# A nanobody against the delta subunit of RNA polymerase

How do you grip a helix that is partly oily and partly polar? Hydrophobic side chains need a close-fitting cover, while hydroxyls, amides and carboxylates need partners to replace the water they lose. That is the problem posed by our target, the delta subunit of DNA-directed RNA polymerase from Bacillaceae.

Here is the target: MSLRQLPKEELKEMSFIELAEQILEEKKQVTSFQDLLAEIGAILGLPKEETESKMIQFYTDLNIDGRFISLGDNTWGLRAWYPVDQIDEEVTHTVKTKRKKAKVVEEEEDFIDGGNCDVTDSL

And here is the starting nanobody: QVQLQESGGGLVQAGGSLRLSCAASGRTDNIVTMAWFRQTPGKEREFVAAIPLKNGNPLYADSVKGRLTISRGNAKNTVSLQMNVLKPDDTAVYYCAAIVRVDSGSSLYWGQGTQVTVSS

Structure prediction before any mutation:
């Protein structure tokens, strides 16, 4: 059931973080913090002052909640949209930023060429 | 149980710069975000900037964007506010705040404030 179809009484019992998750699930696209906050305020019918007073708590919750991922420039998506292993995969790779390869062909993917060959057995 | 100590306030000429610092002490284990607010007499306390300590991605009020910069300090649970191109309208008491995770949610703790006065 979408947020637009829920009675306001049910919406008012949802936390900002719960609303944010549902907003992102419905939009299926990366969304700015400011847009999320504005949509939550609109859904709950909150005055701007009240929305701003809760902004820091909501921002804190986004930054610590594992369901969400920051994509730069204060934009947010759901972690479930991205493979978790790829997000955490940079733990042991020390060479990626040093291996700059001159690209003469735009179609070629730099990431694949070095990664698989060096991991031959358990380290 | 968290104590916050602001420092660095004072009198500065318009167009000048000032750097505020805030250090948290006491039960600091669960501080997640630190922030700055400010208050002019007769007005409500207004948000200035916040920074989550773990990832460092700051959030700013529109009124200060581009002029004020929040950053994590070198010491644990320390933040600073670099204030550039100050205007008389920036005159206020500046409060440090800490958001702390507790069992049933989070709590907000406040410092005692430091006065910033910007003269024309």
């Amino acid at each position: 059931m979408s947020l637009r179809q829920l009675p306001k009484e049910e919406l008012k019992e949802m936390s900002f973080i719960e609303l944010a998750e549902q907003i992102l699930e419905e939009k299926k696209q990366v969304t700015s913090f400011q847009d999320l906050l504005a949509e939550i305020g609109a859904i709950l019918g909150l005055p701007k002052e009240e929305t701003e007073s809760k902004m820091i708590q909501f921002y804190t919750d986004l930054n610590i909640d594992g369901r969400f991922i920051s994509l730069g420039d204060n934009t947010w998506g759901l972690r479930a949209w991205y493979p978790v292993d790829q997000i955490d995969e940079e733990v042991t790779h020390t060479v990626k930023t040093k291996r700059k390869k001159a690209k003469v062909v735009e179609e070629e993917e730099d990431f694949i060429d070095g990664g698989n060959c060096d991991v031959t057995d358990s380290l | 149980q968290v104590q916050l100590q602001e420092s660095g306030g004072g009198l500065v000429q318009a167009g000048g710069s000032l750097r505020l610092s805030c250090a948290a002490s006491g039960r600091t284990d669960n501080i997640v975000t630190m922030a700055w607010f400010r208050q002019t007499p007769g007005k409500e306390r207004e948000f200035v900037a916040a920074i989550p300590l773990k990832n460092g991605n700051p959030l700013y009020a529109d009124s200060v964007k581009g002029r004020l910069t929040i950053s994590r300090g070198n010491a644990k649970n320390t933040v600073s506010l670099q204030m550039n191109v100050l205007k008389p309208d920036d005159t206020a008491v500046y409060y440090c705040a800490a958001i702390v995770r507790v069992d049933s949610g989070s709590s907000l703790y406040w410092g005692q404030g430091t006065q910033v006065t910007v003269s024309s």

Every structure and binding outcome here comes from computation, with nothing measured. Numbering runs sequentially along each chain, without an antibody scheme.

At the outset, the binder's framework residues Phe37 and Phe47 rest on target Ile56. CDR1 meets target Thr60, CDR2 covers target Phe33, Tyr59 and Asn63, and CDR3 reaches target Ile56, Gln57 and Asp61. Mutations are always in the binder, and each candidate is built from and compared with the reference, the best design so far.

## CDR2 and CDR3

We begin with Pro58 to Thr and Leu108 to Glu, which, from what the model says, likely enhance binding. In CDR2, proline only grazes target Tyr59, whereas threonine makes a backbone hydrogen bond to target Asn74. Neighbouring Asn57 gains hydrogen bonds to target Asn63 and Ser70. In CDR3, Glu108 brushes target Ser53 and Gln57, where leucine had no lasting contact. Removing proline may let the loop settle, though we cannot divide the credit. This candidate becomes the reference.

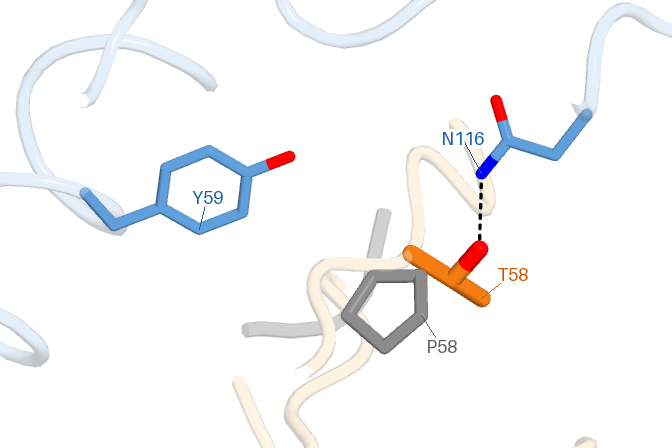
Pro58 to Thr near target Tyr59 and Asn116, with the old side chain gray, the new one orange and target residues blue. Throughout, dashed lines are the polar contacts of just the one model drawn; the discussion ignores those that don't recur across predictions.

Leu59 to Arg with Ser106 to Thr: a far worse binder, by prediction. Leu59 in CDR2 sits against target Phe33, Tyr59 and Asn74, while Ser106 hydrogen-bonds to target Gln57. The candidate has no reliable pose, so we have no new contacts to read. A charge in that aromatic patch is a plausible culprit.

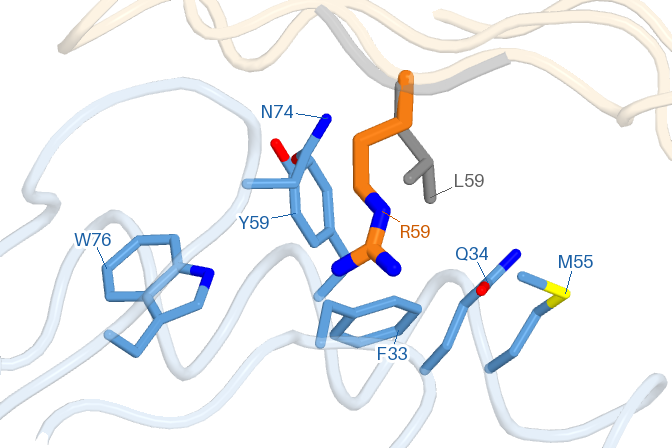
Leu59 to Arg, laid onto the earlier pose, with target Phe33, Met55, Tyr59 and Asn74.

Leu59 to Phe alone is expected to lower affinity sharply. Again the model cannot place the binder with confidence. Phenylalanine is hydrophobic too, so the patch around target Phe33 and Tyr59 seems to select for shape as well.

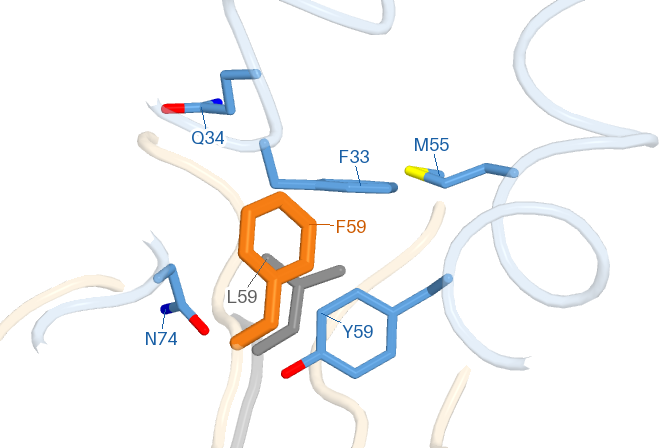
Leu59 to Phe beside target Phe33, Met55, Tyr59 and Asn74.

The Ser106 to Asn variant's predicted affinity increases. This CDR3 residue trades its hydrogen bond to target Gln57 for one to target Asp61. The longer amide side chain is a good donor to a carboxylate, which may explain the gain. Asn106 joins the reference.

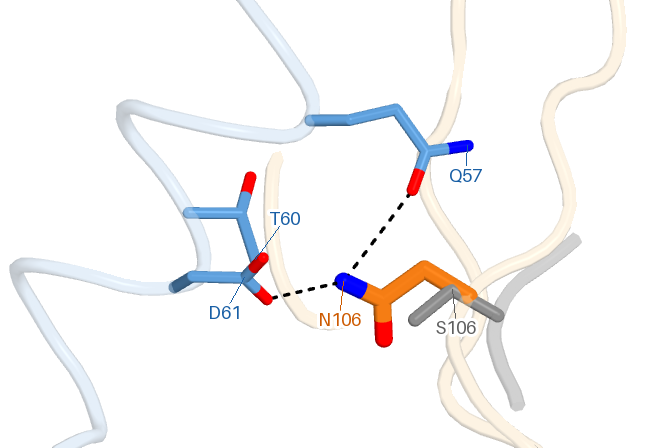
Ser106 to Asn with target Gln57, Thr60 and Asp61.

## The edge of CDR1 and the CDR2 patch

From what the model says, Asn30 to Gly likely has little effect on binding. Neither version of this CDR1 residue keeps any contact with the target, so there is little to gain or lose. We keep asparagine.

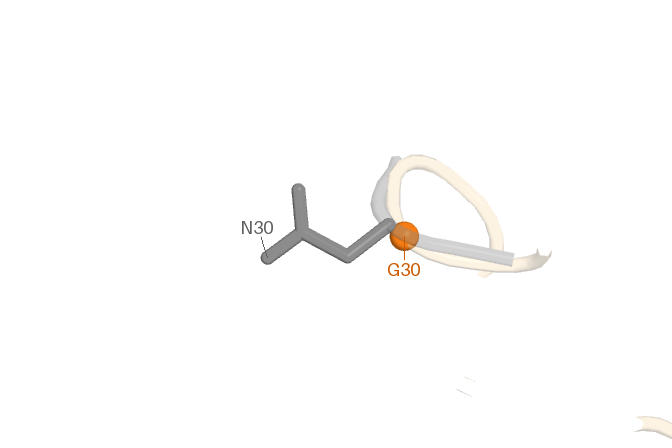
Asn30 to Gly, with no target residue close enough to draw.

Leu59 to Val: a much weaker predicted binder. No dependable pose emerges. Valine is shorter and branches next to the backbone, so it may fail to reach target Phe33 and Tyr59. Going smaller serves no better than going larger.

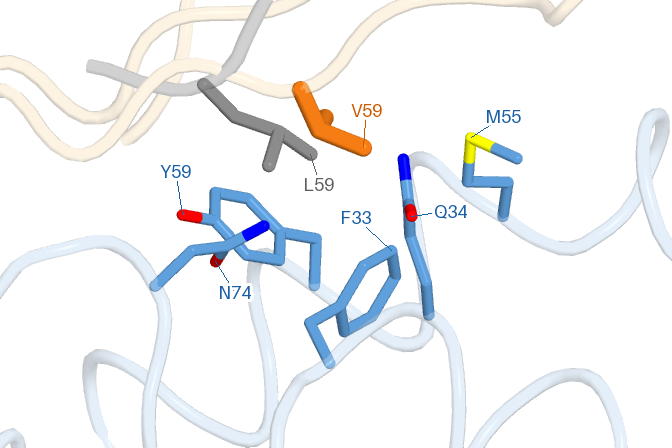
Leu59 to Val beside target Phe33, Met55, Tyr59 and Asn74.

Leu59 to Ile with Ile99 to Leu is expected to cut affinity steeply. Ile99, in CDR3, normally lies on target Ile56 and Thr60. Both mutations preserve size and hydrophobicity and merely move a branch, yet the pose becomes uncertain. Shape apparently matters at one or both positions.

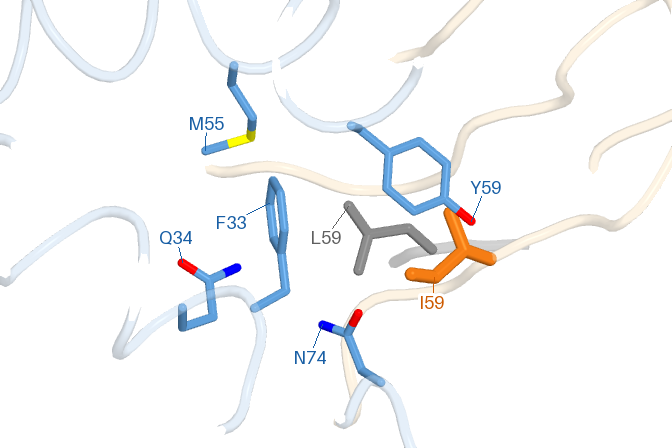
Leu59 to Ile beside target Phe33, Met55, Tyr59 and Asn74.

The Asn55 to Thr variant's modelled affinity is roughly maintained. Threonine's hydroxyl can stand in for the amide, and this CDR2 position still hydrogen-bonds to target Asn63. Binder Asn57 gives up a hydrogen bond to target Tyr59 at no evident cost. The reference stays as it is.

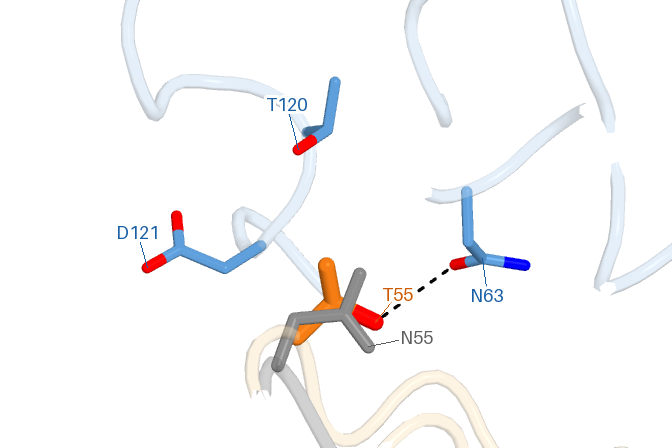
Asn55 to Thr with target Asn63, Thr120 and Asp121.

## Over the target's Ile56 and Tyr59

From what the model says, Leu59 to Thr with Ile99 to Pro likely diminishes binding greatly. The binder finds no convincing placement. Threonine brings a short, polar side chain to the aromatic patch, and proline constrains the backbone beside target Ile56. Either could be responsible.

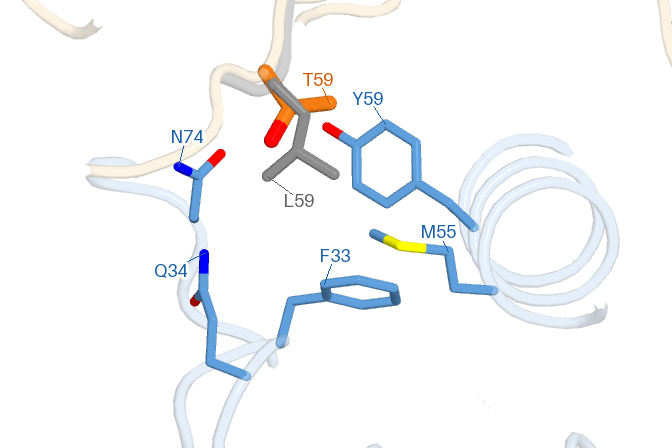
Leu59 to Thr, laid onto the earlier pose, with target Phe33, Met55, Tyr59 and Asn74.

Leu59 to Met with Ile99 to Thr: a far poorer binder in the model. Methionine often substitutes well for leucine, but here it comes with a loss of hydrophobic cover for target Ile56. The pose is unresolved, and we cannot separate the two effects.

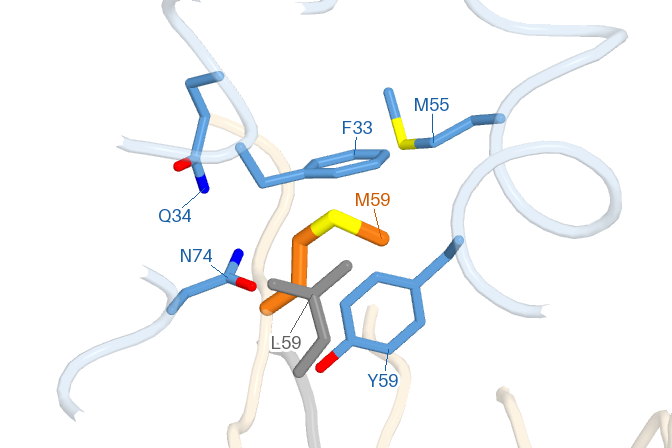
Leu59 to Met beside target Phe33, Met55, Tyr59 and Asn74.

Ala35 to Leu with Ile99 to Thr is expected to reduce affinity severely. Position 35, in CDR1, still touches target Ile56, while Thr99 exchanges packing on target Ile56 and Thr60 for a hydrogen bond to Thr60. The whole binder shifts. Its Thr33 and Ala50 gain contact with target Tyr59, and its Asn57 leaves target Tyr59 and Asn63 for the backbone of Asn74. Perhaps leucine crowds the interface, or threonine covers it too poorly.

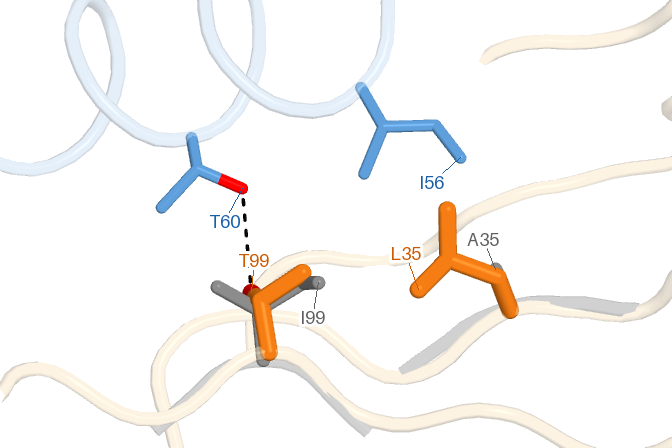
Ile99 to Thr and Ala35 to Leu with target Ile56 and Thr60, the old binder laid onto the new pose.

With Pro52 to Glu and Arg101 to Asp, predicted affinity falls a long way. The immediate neighbours are unchanged: target Tyr59 and Asn63 for position 52 in CDR2, and target Ile64 for position 101 in CDR3. But binder Asn57 loses hydrogen bonds to target Tyr59 and Asn63, and binder Leu59 leaves target Asn74 and picks up Met55. Adding carboxylates while removing a positive charge probably sits badly with this acidic target.

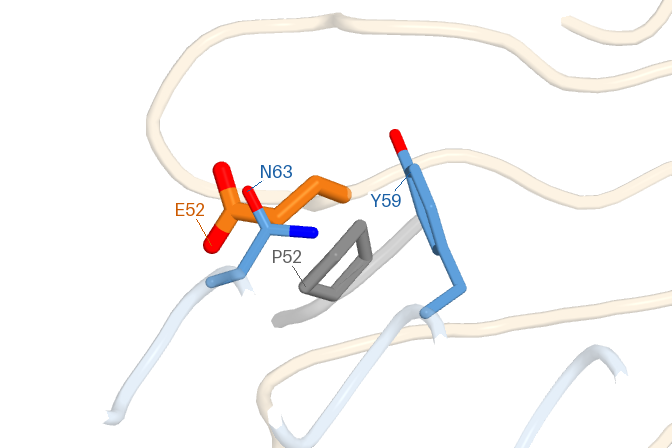
Pro52 to Glu with target Tyr59 and Asn63.

From what the model says, Leu59 to Phe with Arg101 to Phe likely weakens binding drastically. No trustworthy pose appears. Phe59 does that by itself, so we learn little about whether a ring could replace arginine against target Ile64.

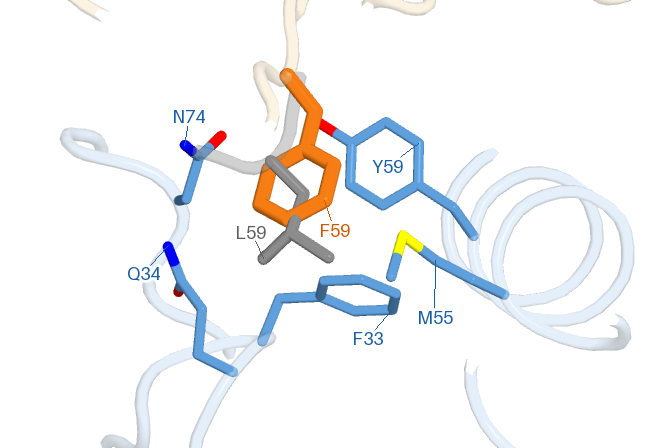
Leu59 to Phe, here in the double mutant, beside target Phe33, Met55, Tyr59 and Asn74.

Ile99 to Met with Glu108 to Tyr: a much worse predicted binder. Methionine keeps target Ile56 and Thr60 and adds Gln57. Tyrosine hydrogen-bonds to the backbone of target Gln57, which glutamate only skimmed. Elsewhere, binder Phe47 gains contact with target Ile56, but binder Thr33 and Ala35 lose it, and Asn57 loses its bond to target Asn63. New contacts at the mutated positions may thus come at the expense of the surrounding fit.

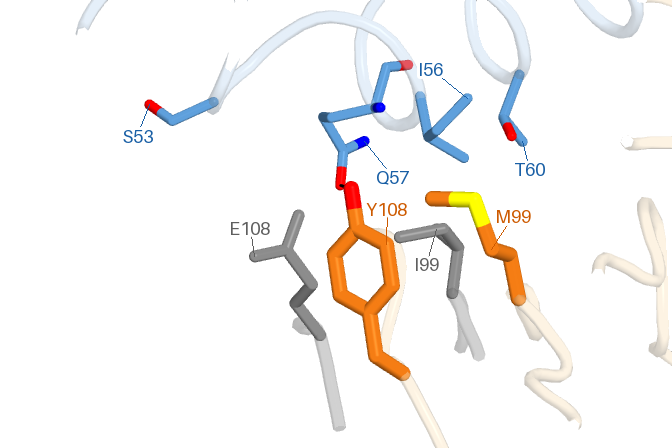
Ile99 to Met and Glu108 to Tyr with target Ser53, Ile56, Gln57 and Thr60.

Thr33 to Trp with Asn57 to Gln is expected to lower affinity heavily. In the reference, Thr33 in CDR1 fits against target Ile56 and hydrogen-bonds to Thr60, while Asn57 in CDR2 bonds to target Tyr59 and Asn63. The candidate cannot be positioned reliably. Tryptophan may be too bulky, and glutamine may carry its amide past those partners.

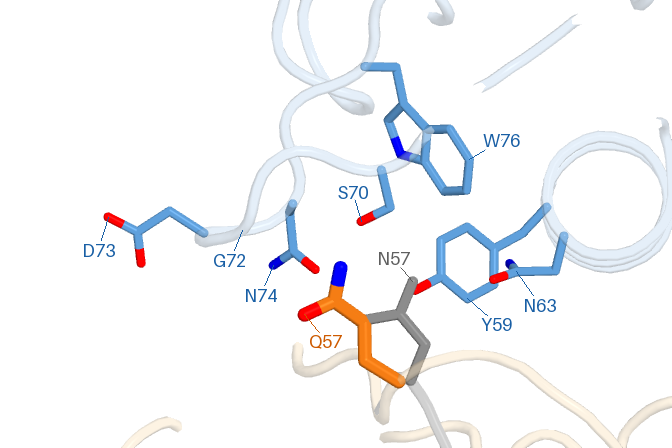
Asn57 to Gln, laid onto the earlier pose, with target Tyr59, Asn63, Ser70 and Asn74.

For Leu59 to Arg with Ile99 to Leu, computed affinity drops sharply. As with every replacement of Leu59 so far, the model has no firm pose. Losing leucine's fit against target Phe33 and Tyr59 could be enough, so Leu99 cannot be judged separately.

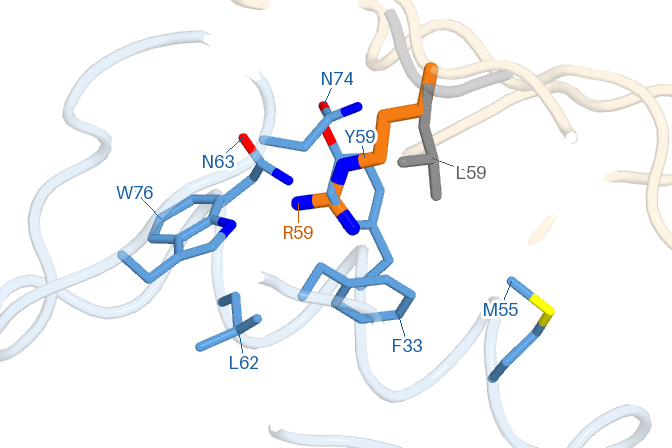
Leu59 to Arg, laid onto the earlier pose, with target Phe33, Tyr59, Leu62 and Asn74.

## Around the target's Thr60 and Ile64

From what the model says, Val32 to Pro with Arg101 to Gly likely diminishes binding. In CDR1, proline keeps valine's contact with target Thr60 and adds Ile64. Glycine gives up arginine's hold on Ile64, and binder Asn106 loses its bond to target Asp61. A looser, less positive CDR3 is one possible explanation.

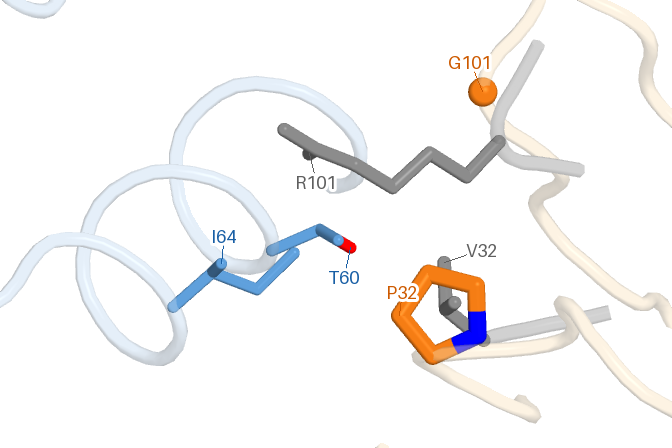
Val32 to Pro and Arg101 to Gly with target Thr60 and Ile64.

Val32 to Leu with Pro52 to Ala: a better predicted binder. Leucine spans target Thr60 and Ile64, as binder Arg101 leaves Ile64. Alanine keeps target Asn63 but releases Tyr59, which gains a backbone hydrogen bond from binder Thr58 and loses a bond from Asn57. Binder Phe47 gains contact with target Ile56 while Thr33 loses it. Longer hydrophobic reach and a more pliable CDR2 may both help. We carry both mutations forward.

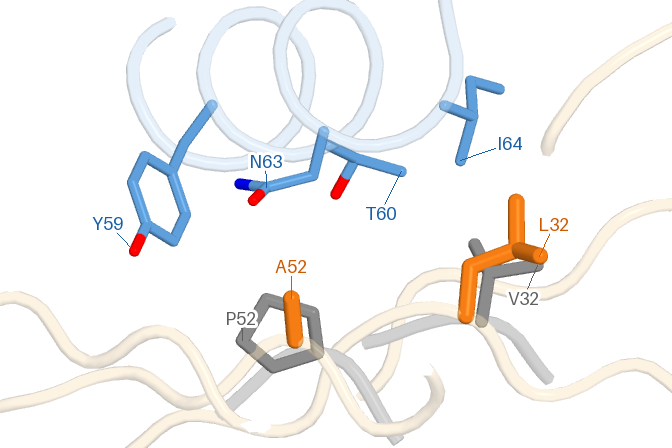
Pro52 to Ala and Val32 to Leu with target Tyr59, Thr60, Asn63 and Ile64.

## What the target wants

That candidate is the best overall, with a confidently modelled interface and far stronger predicted binding than the start. It carries Leu32, Ala52, Thr58, Asn106 and Glu108.

Its sequence is: QVQLQESGGGLVQAGGSLRLSCAASGRTDNILTMAWFRQTPGKEREFVAAIALKNGNTLYADSVKGRLTISRGNAKNTVSLQMNVLKPDDTAVYYCAAIVRVDSGNSEYWGQGTQVTVSS

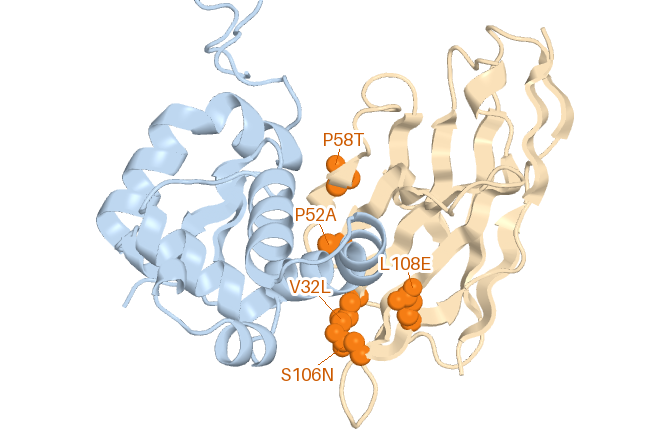
The final complex, with the target pale blue, the binder pale orange and side chains that differ from the start as orange spheres.

The predictions favor a closely fitted hydrophobic core. Keep binder Leu59 against target Phe33, Tyr59 and Asn74, and binder Phe37, Phe47 and Ile99 over target Ile56, although Ile99 is never mutated alone. Leucine at binder position 32 extends that cover to target Ile64, and goes well with a small residue at 52.

Around the core, they favor compact polar residues. Binder Thr33 bonds to target Thr60, Asn57 to target Asn63, and the backbone at 57 and 58 to target Tyr59. Position 55 accepts asparagine or threonine opposite target Asn63. Asparagine is preferred to serine at 106, though its bond to target Asp61 is not among the final model's main contacts.

Above all, the predictions argue against replacing Leu59. On the evidence of paired mutations, they also discourage bulk at 33 or 35, acids at 52 and 101, and the loss of Arg101. Finally, they favor an undisturbed overall fit, since a mutation can add contacts and still leave a weaker predicted binder.